# Substitutions in a minibinder against a Bacillaceae DUF1797 protein

The target is a DUF1797 domain-containing protein from Bacillaceae.

Target sequence: MKNEHVKNLLSELCYFDEVDITHTFSVDGIRILQVKCLNIDSQHIFELTYPDSDIVDFHSDIAEAEKAITSIISKGIPA

Starting binder sequence: QMSPLFYLLLLIKLYLKKGENISDDEMRNAMLEYKEEIGDPVEIVATASRKGKTIIATISKNGVTLRKQ

Modelled complex:
Amino acid sequence: MKNEHVKNLLSELCYFDEVDITHTFSVDGIRILQVKCLNIDSQHIFELTYPDSDIVDFHSDIAEAEKAITSIISKGIPA
Amino acid sequence: QMSPLFYLLLLIKLYLKKGENISDDEMRNAMLEYKEEIGDPVEIVATASRKGKTIIATISKNGVTLRKQ
């Protein structure tokens, strides 16, 4: 998956924040990441959930969220 | 120009917010266009809910499935 597709996904989640949308990424049937955009006090915050752990990360910067997503997806897809 | 993802999410919003009669075929076609954009082997499950209604759109290398709850 290309970086520009991930950034577009994040932007669209922010645009449609009125609908509670969660994107779950899977590779070979294994869930690796869940992403949603929260609107808290008129600010967008990306919530990243890692299904294998109880870890939840929050990013307010779209570029940082994009890096986290592309990093974990690229590790799940061997070259 | 409207991206495949924007169109899919718009259809989901119309279904959940307005109760629009969005046909399953129209949603599946939007999902197929998005599938062509994201490529293999990444699979995406978009789960959207509003006021107790849920729609689950699964986009995988083998095709697309749609569930409404």
């Amino acid at each position: 998956m290309k970086n520009e597709h991930v950034k577009n996904l994040l932007s669209e989640l922010c645009y449609f924040d009125e609908v509670d949308i969660t994107h779950t990424f899977s590779v070979d049937g294994i869930r690796i990441l869940q992403v949603k955009c929260l609107n808290i006090d008129s600010q967008h915050i990306f919530e990243l959930t890692y299904p294998d752990s109880d870890i939840v990360d929050f990013h307010s910067d779209i570029a940082e969220a994009e890096k986290a997503i592309t990093s974990i997806i690229s590790k799940g897809i061997p070259a | 120009q409207m991206s495949p993802l924007f169109y899919l999410l718009l259809l989901i919003k119309l279904y959940l917010k307005k109760g629009e009669n969005i046909s399953d075929d129209e949603m599946r076609n939007a999902m197929l266009e998005y599938k062509e954009e994201i490529g293999d082997p990444v699979e995406i499950v978009a789960t959207a809910s509003r006021k107790g209604k849920t729609i689950i759109a699964t986009i995988s290398k083998n095709g697309v499935t749609l569930r409404k709850q």

All structures and binding outcomes described here are computed predictions, not laboratory measurements.

## Step 1: L10→R and S49→T

In the binder's first helix, L10 rests against target F16, while S49, on its first strand, pairs with the backbone of target D20. With L10→R and S49→T, predicted association is on par with the start, which remains the running best.

Both contacts survive. Arginine's aliphatic stem can probably stand in for leucine, and the backbone hydrogen bond does not require serine.

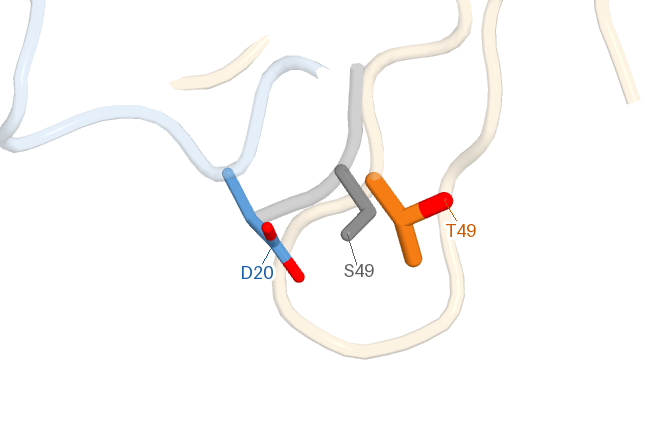
S49→T beside target D20, with the old side chain gray, the new one orange and the target residue blue. Dashes in these pictures mark polar contacts in a single prediction; the discussion ignores those that don't recur across predictions.

## Step 2: S49→K and K61→D

S49→K changes the strand position opposite target D20, and K61→D reverses the charge of a loop residue with no steady target contact. Interaction is predicted to be strongly disfavored, so neither is kept.

This variant cannot be placed reliably on the target, leaving no contacts to explain the loss.

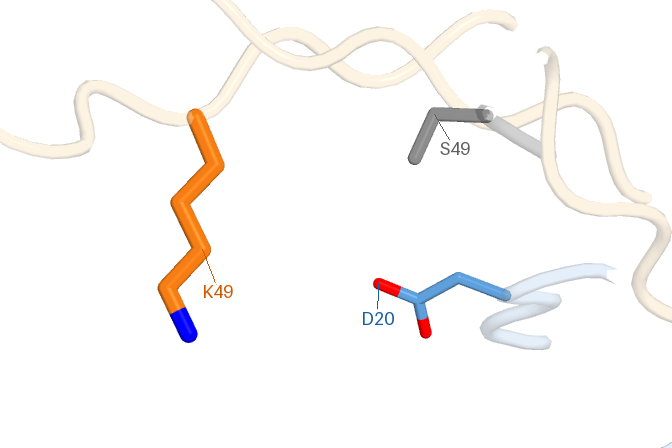
S49→K near target D20, with the variant laid onto the earlier design's pose.

## Step 3: E37→Q and K61→L

E37→Q neutralizes a second-helix residue lying against target H5, and K61→L makes the loop position hydrophobic. The computed call on binding is strongly unfavorable, and the start stays in place.

Again no dependable binding mode emerges. Both variants lacking K61 fare badly, so it may matter indirectly, but neither changes it alone.

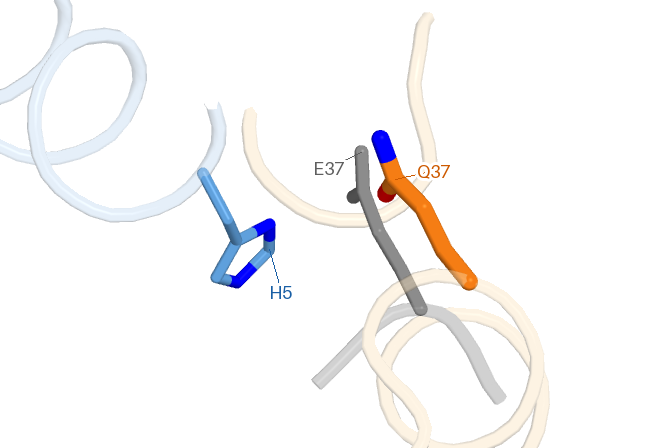
E37→Q shown with target H5.

## Step 4: F6→L and E37→Q

Binder F6, in the first helix, touches target E12, Y15 and F16. For the binder carrying F6→L and E37→Q, predicted association falls far below the running best.

L6 retains target E12 and F16 but loses Y15, while Q37 still meets target H5. The aromatic ring may be needed to cover this patch, although E37→Q has now accompanied two large losses and could also be responsible.

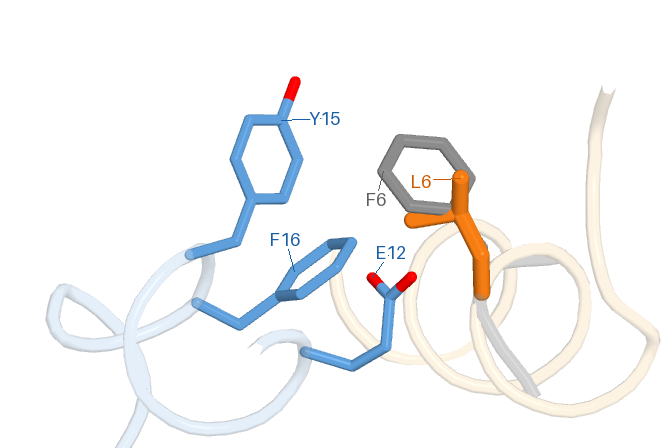
F6→L among target E12, Y15 and F16.

## Step 5: T47→E and S49→K

T47→E and S49→K put charges on the strand residues paired with target T22 and D20. Interaction is expected to be essentially unaffected, and the running best stands.

Both backbone bonds persist, presumably because they depend little on the side chains. Lysine is tolerated at 49 here, which shifts suspicion in step 2 toward K61→D.

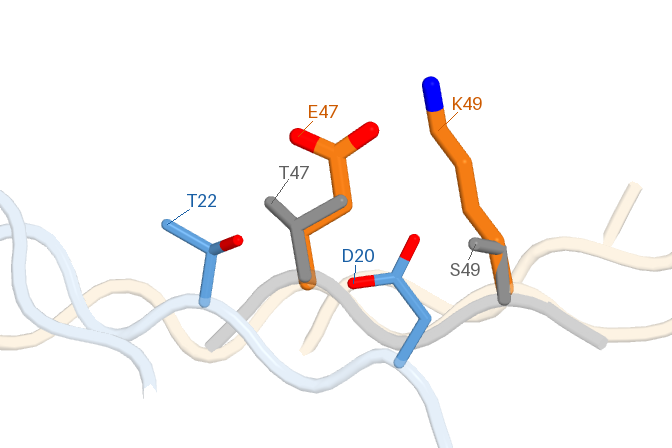
T47→E and S49→K opposite target D20 and T22.

## Step 6: V45→I and T47→K

On the same strand, V45 and T47 pair with target T24 and T22. For V45→I with T47→K, the predicted effect on binding is neutral, and neither is retained.

The pairing holds. Position 47 has now accepted either charge, suggesting that electrostatics matters little there.

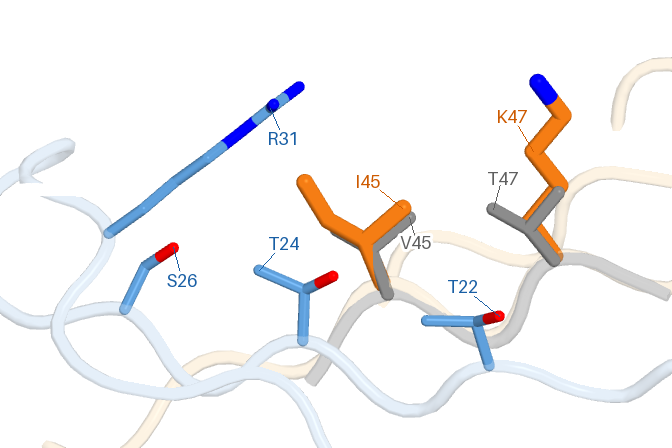
V45→I and T47→K with target T22, T24, S26 and R31.

## Step 7: V42→L and T47→W

Binder V42, in the loop before the strand, touches target M1 and I77, and T47 pairs with target T22. With V42→L and T47→W, modelled association roughly matches the running best, which is unchanged.

L42 leaves target M1 for V27 and I73 while keeping I77, and binder D40 picks up M1. W47 keeps its backbone bond, but binder I44 loses target H23 and S49 loses its bond to target D20. The gains and losses plausibly cancel.

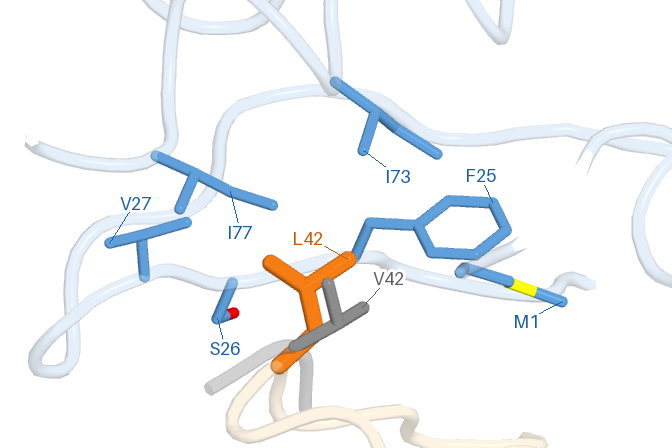
V42→L amid target M1, F25, S26, V27, I73 and I77.

## Step 8: L9→V and E43→D

In the first helix, binder L9 contacts target E12, F16 and I21; on the strand, E43 pairs with and leans on target S26. Under L9→V and E43→D, interaction is predicted to be disfavored, and both are dropped.

D43 preserves its contacts, but V9 reaches only target F16. Binder K13 also loses its salt bridge to target E18, though binder L16 gains target V19. Valine is probably too short here, but its effect is not isolated.

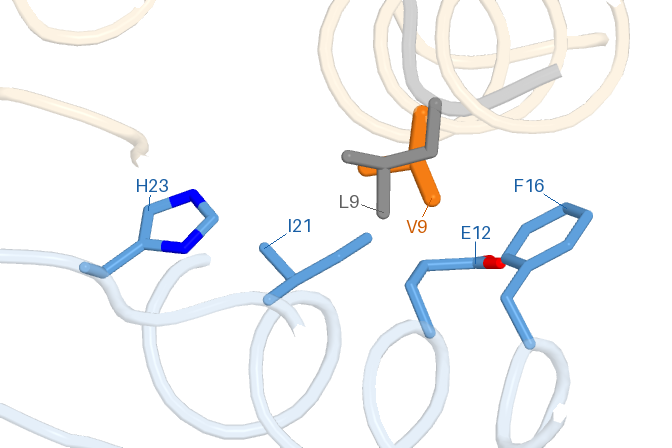
Binder L9→V with target E12, F16, I21 and H23.

## Step 9: K17→V and S49→K

K17→V replaces a first-helix lysine salt-bridged to target E18, and S49→K returns opposite target D20. The computed call on binding is favorable, and this pair becomes the running best.

V17 only grazes target E18 and V19, and K49 keeps the backbone bond. Binder V42 and A48 lose target M1 and I21, respectively. These contacts do not explain the gain, though they suggest the K17 salt bridge is dispensable.

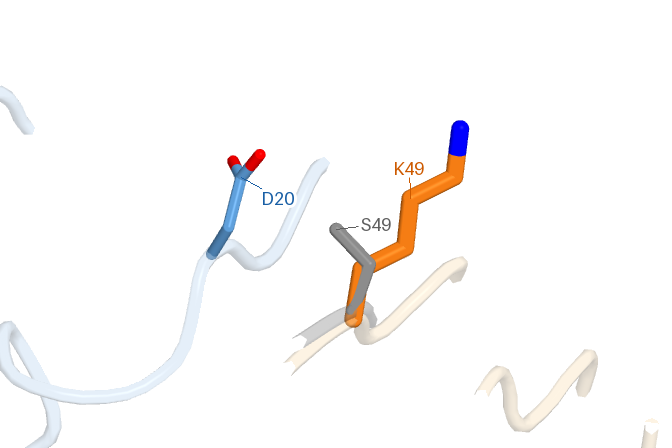
S49→K across from target D20.

## Step 10: L5→F and K49→V

Binder L5, early in the first helix, sits against target L9 and E12, while K49 pairs with target D20. With L5→F and K49→V, predicted association is strongly disfavored relative to the running best.

F5 adds target L13 and H23, binder S3 gains a hydrogen bond to target E12, and V49 stays paired. More contact need not mean a better fit: the ring may crowd the target helix, or losing K49 may be costly.

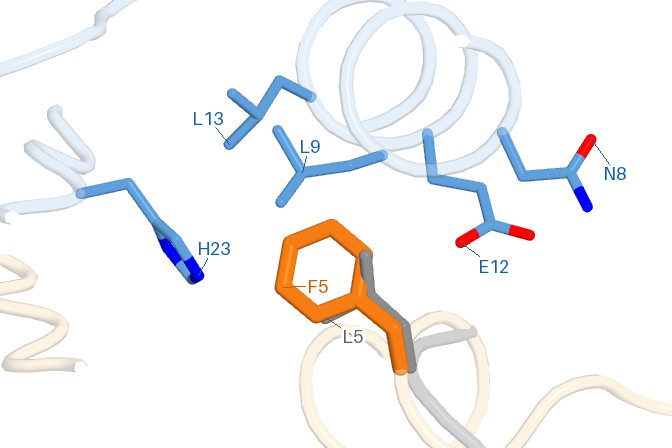
L5→F with target N8, L9, E12, L13 and H23.

## Step 11: E37→T and E43→Y

In the running best, E37 touches target H5 and makes a backbone hydrogen bond to it, while E43 pairs with target S26. Under E37→T and E43→Y, interaction is expected to be disfavored, so neither carries forward.

Y43 maintains the S26 contacts, whereas T37 scarcely reaches H5. Short, branched threonine suits helices poorly, making it the likelier, though unproven, cause.

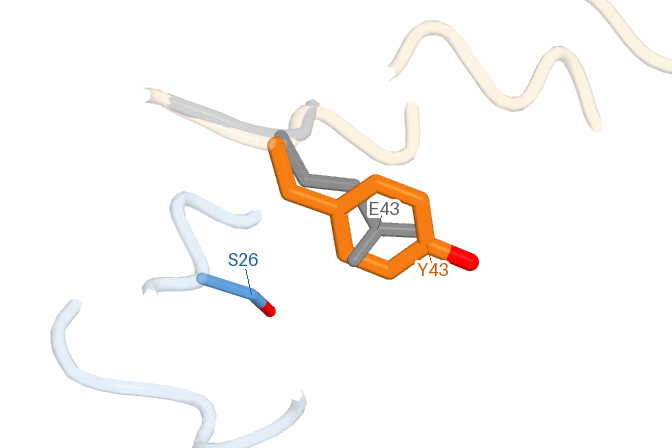
E43→Y beside target S26.

## Step 12: V45→I and T47→I

V45→I and T47→I place isoleucines at the strand positions paired with target T24 and T22. The predicted effect on binding is neutral, leaving the running best as it is.

Both backbone bonds remain, consistent with a tolerant strand. Contacts appear elsewhere, including binder Y34 against target H23 and a salt bridge from binder K61 to target D28, without evident benefit.

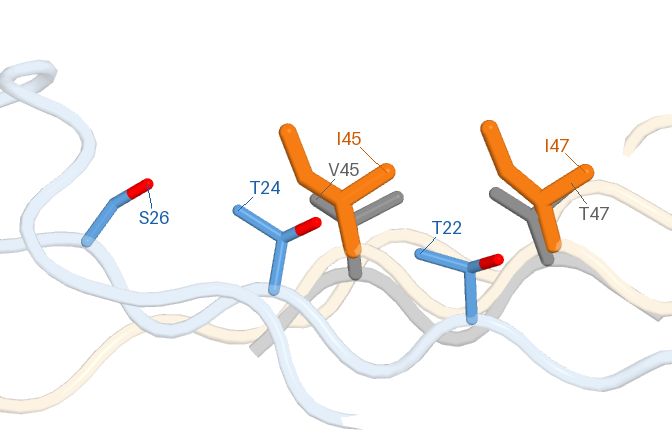
V45→I and T47→I alongside target T22, T24 and S26.

## Step 13: L5→F and K49→N

L5→F again enlarges the residue against target L9 and E12, now with K49→N opposite target D20. This binder's modelled association is disfavored relative to the running best.

F5 again reaches target L13 and H23, and N49 stays paired. The loss is smaller than in step 10, hinting that position 49 prefers a polar residue to valine. Both variants remove K49, so phenylalanine cannot take sole blame.

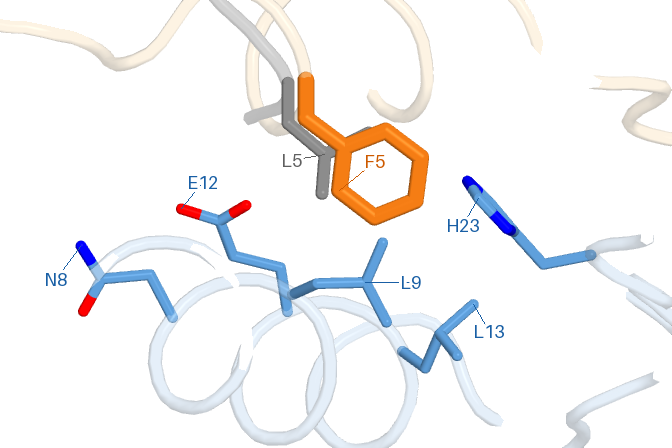
L5→F near target N8, L9, E12, L13 and H23.

## Step 14: V45→Y and R50→N

On the binder strand, V45 pairs with target T24, and R50 just brushes target E18. Under V45→Y and R50→N, interaction is predicted to be favored, and both join the running best.

The binder shifts: Y45 pairs with target T22, and P41 replaces E43 as the backbone partner of target S26. Binder P41 and V42 leave target I77, while I38 gains target M1 and V42 gains target H23. N50 has no lasting contact. The altered strand register may fit better, though neither substitution can be credited alone.

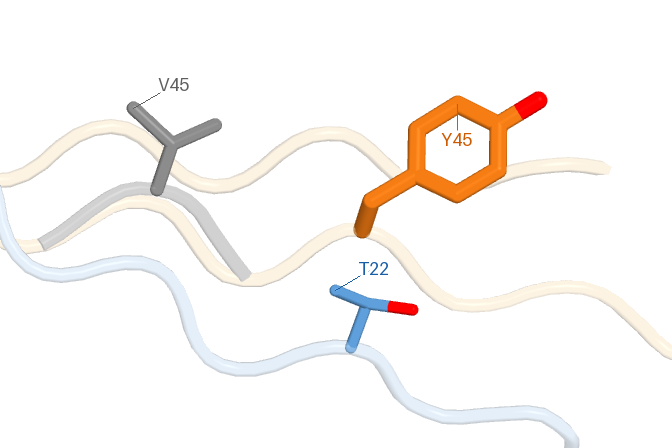
V45→Y beside target T22, with the old binder laid onto the new pose.

## Step 15: L5→N and Y45→Q

L5→N makes the residue against target L9 and E12 polar, and Y45→Q changes the partner of target T22. The computed call on binding is unfavorable, and the running best holds.

N5 still touches target L9 and hydrogen-bonds to E12. Q45 stays paired, but binder P41 loses its bond to target S26 and Y34 its bond to target H23. Poorer hydrophobic packing or looser pairing could outweigh the added polar contacts.

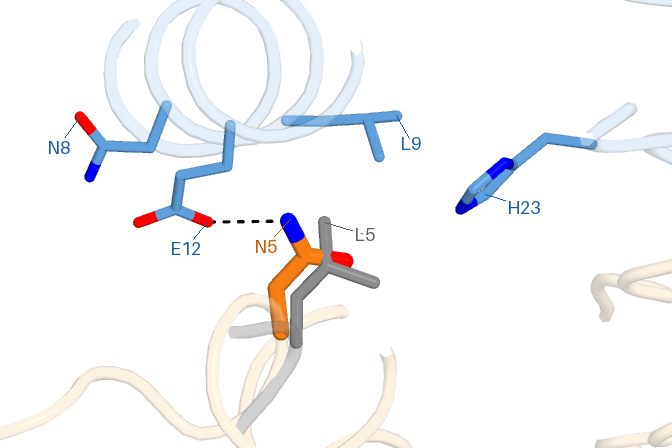
L5→N with target N8, L9, E12 and H23.

## Step 16: P41→H and Y45→T

Binder P41, in the loop, and Y45, on the strand, make backbone bonds to target S26 and T22. With P41→H and Y45→T, predicted association is favored over the running best, and both are kept.

The binder shifts again, with T45 pairing to target T24 in the original register and H41 lying against target I77. Binder Y34 trades target H23 for H5, and F6 gains a backbone hydrogen bond to target E12, though some first-helix packing is lost. Threonine's preference for strands and histidine's packing may both help.

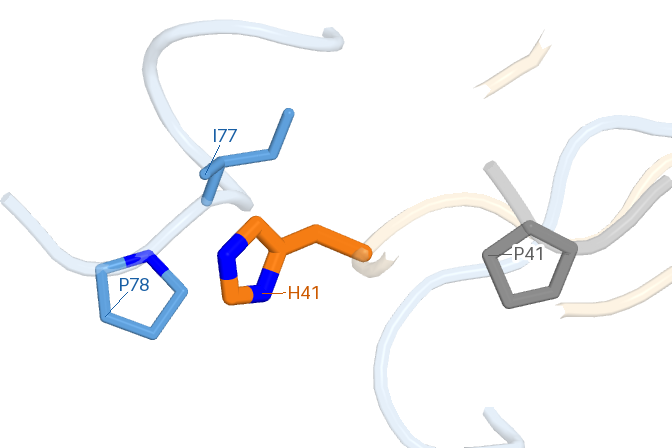
P41→H near target I77 and P78, with the old binder laid onto the new pose.

## Step 17: L10→I and Y34→R

Binder L10 touches target F16, while Y34, in the second helix, rests on target H5 and hydrogen-bonds to it. For L10→I with Y34→R, the predicted effect on binding is strongly unfavorable, and neither is kept.

I10 retains F16, but R34 loses H5 and only skims target L9. Binder I38 and V42 both lose target M1. Removing the tyrosine seems the likelier cause, although branched isoleucine could also disturb the first helix.

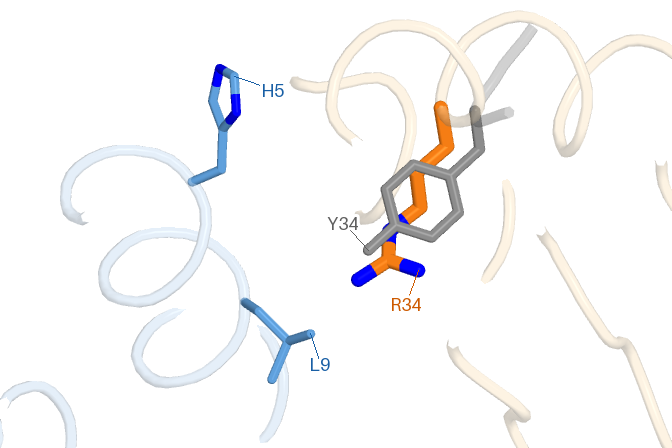
Y34→R with target H5 and L9.

## What this target wants from a binder

The best design overall comes from step 16 and carries K17→V, P41→H, V45→T, S49→K and R50→N. It is predicted to bind far better than the start, through a confidently modelled interface.

Final binder sequence: QMSPLFYLLLLIKLYLVKGENISDDEMRNAMLEYKEEIGDHVEITATAKNKGKTIIATISKNGVTLRKQ

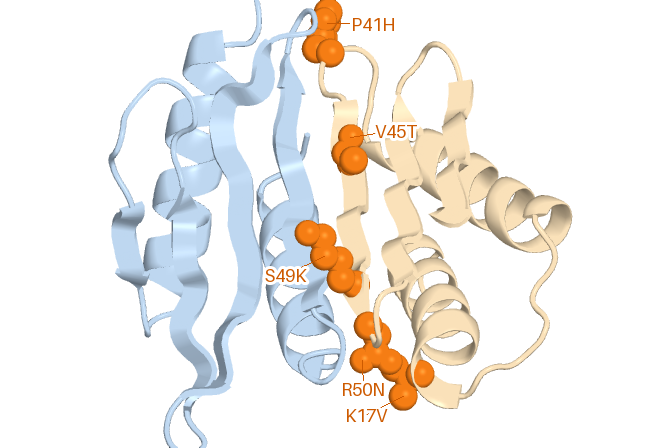
The final complex, with the target pale blue, the binder pale orange and side chains that differ from the start as orange spheres.

The predictions favor a first helix that covers target L9, E12, Y15 and F16 with hydrophobic side chains: leucine at binder positions 5, 9 and 10, and phenylalanine at 6. Position 10 also appears to accept arginine. Binder K13 supplies the salt bridge to target E18, so position 17 needs no charge. On the second helix, the favored design sets Y34 and E37 against target H5, while I38, H41, V42 and I44 cover the nonpolar target residues M1, F25 and I77.

Binder positions 43, 45, 47 and 49 pair with target S26, T24, T22 and D20 through the backbone. Position 47 accepts charged, branched and aromatic side chains, while the best prediction has threonine at 45 and lysine at 49.

The predictions argue against shortening binder F6 or L9, placing phenylalanine or asparagine at 5, and replacing Y34, E37 or K61. Every step changes two residues, so each of these single-position preferences remains an inference.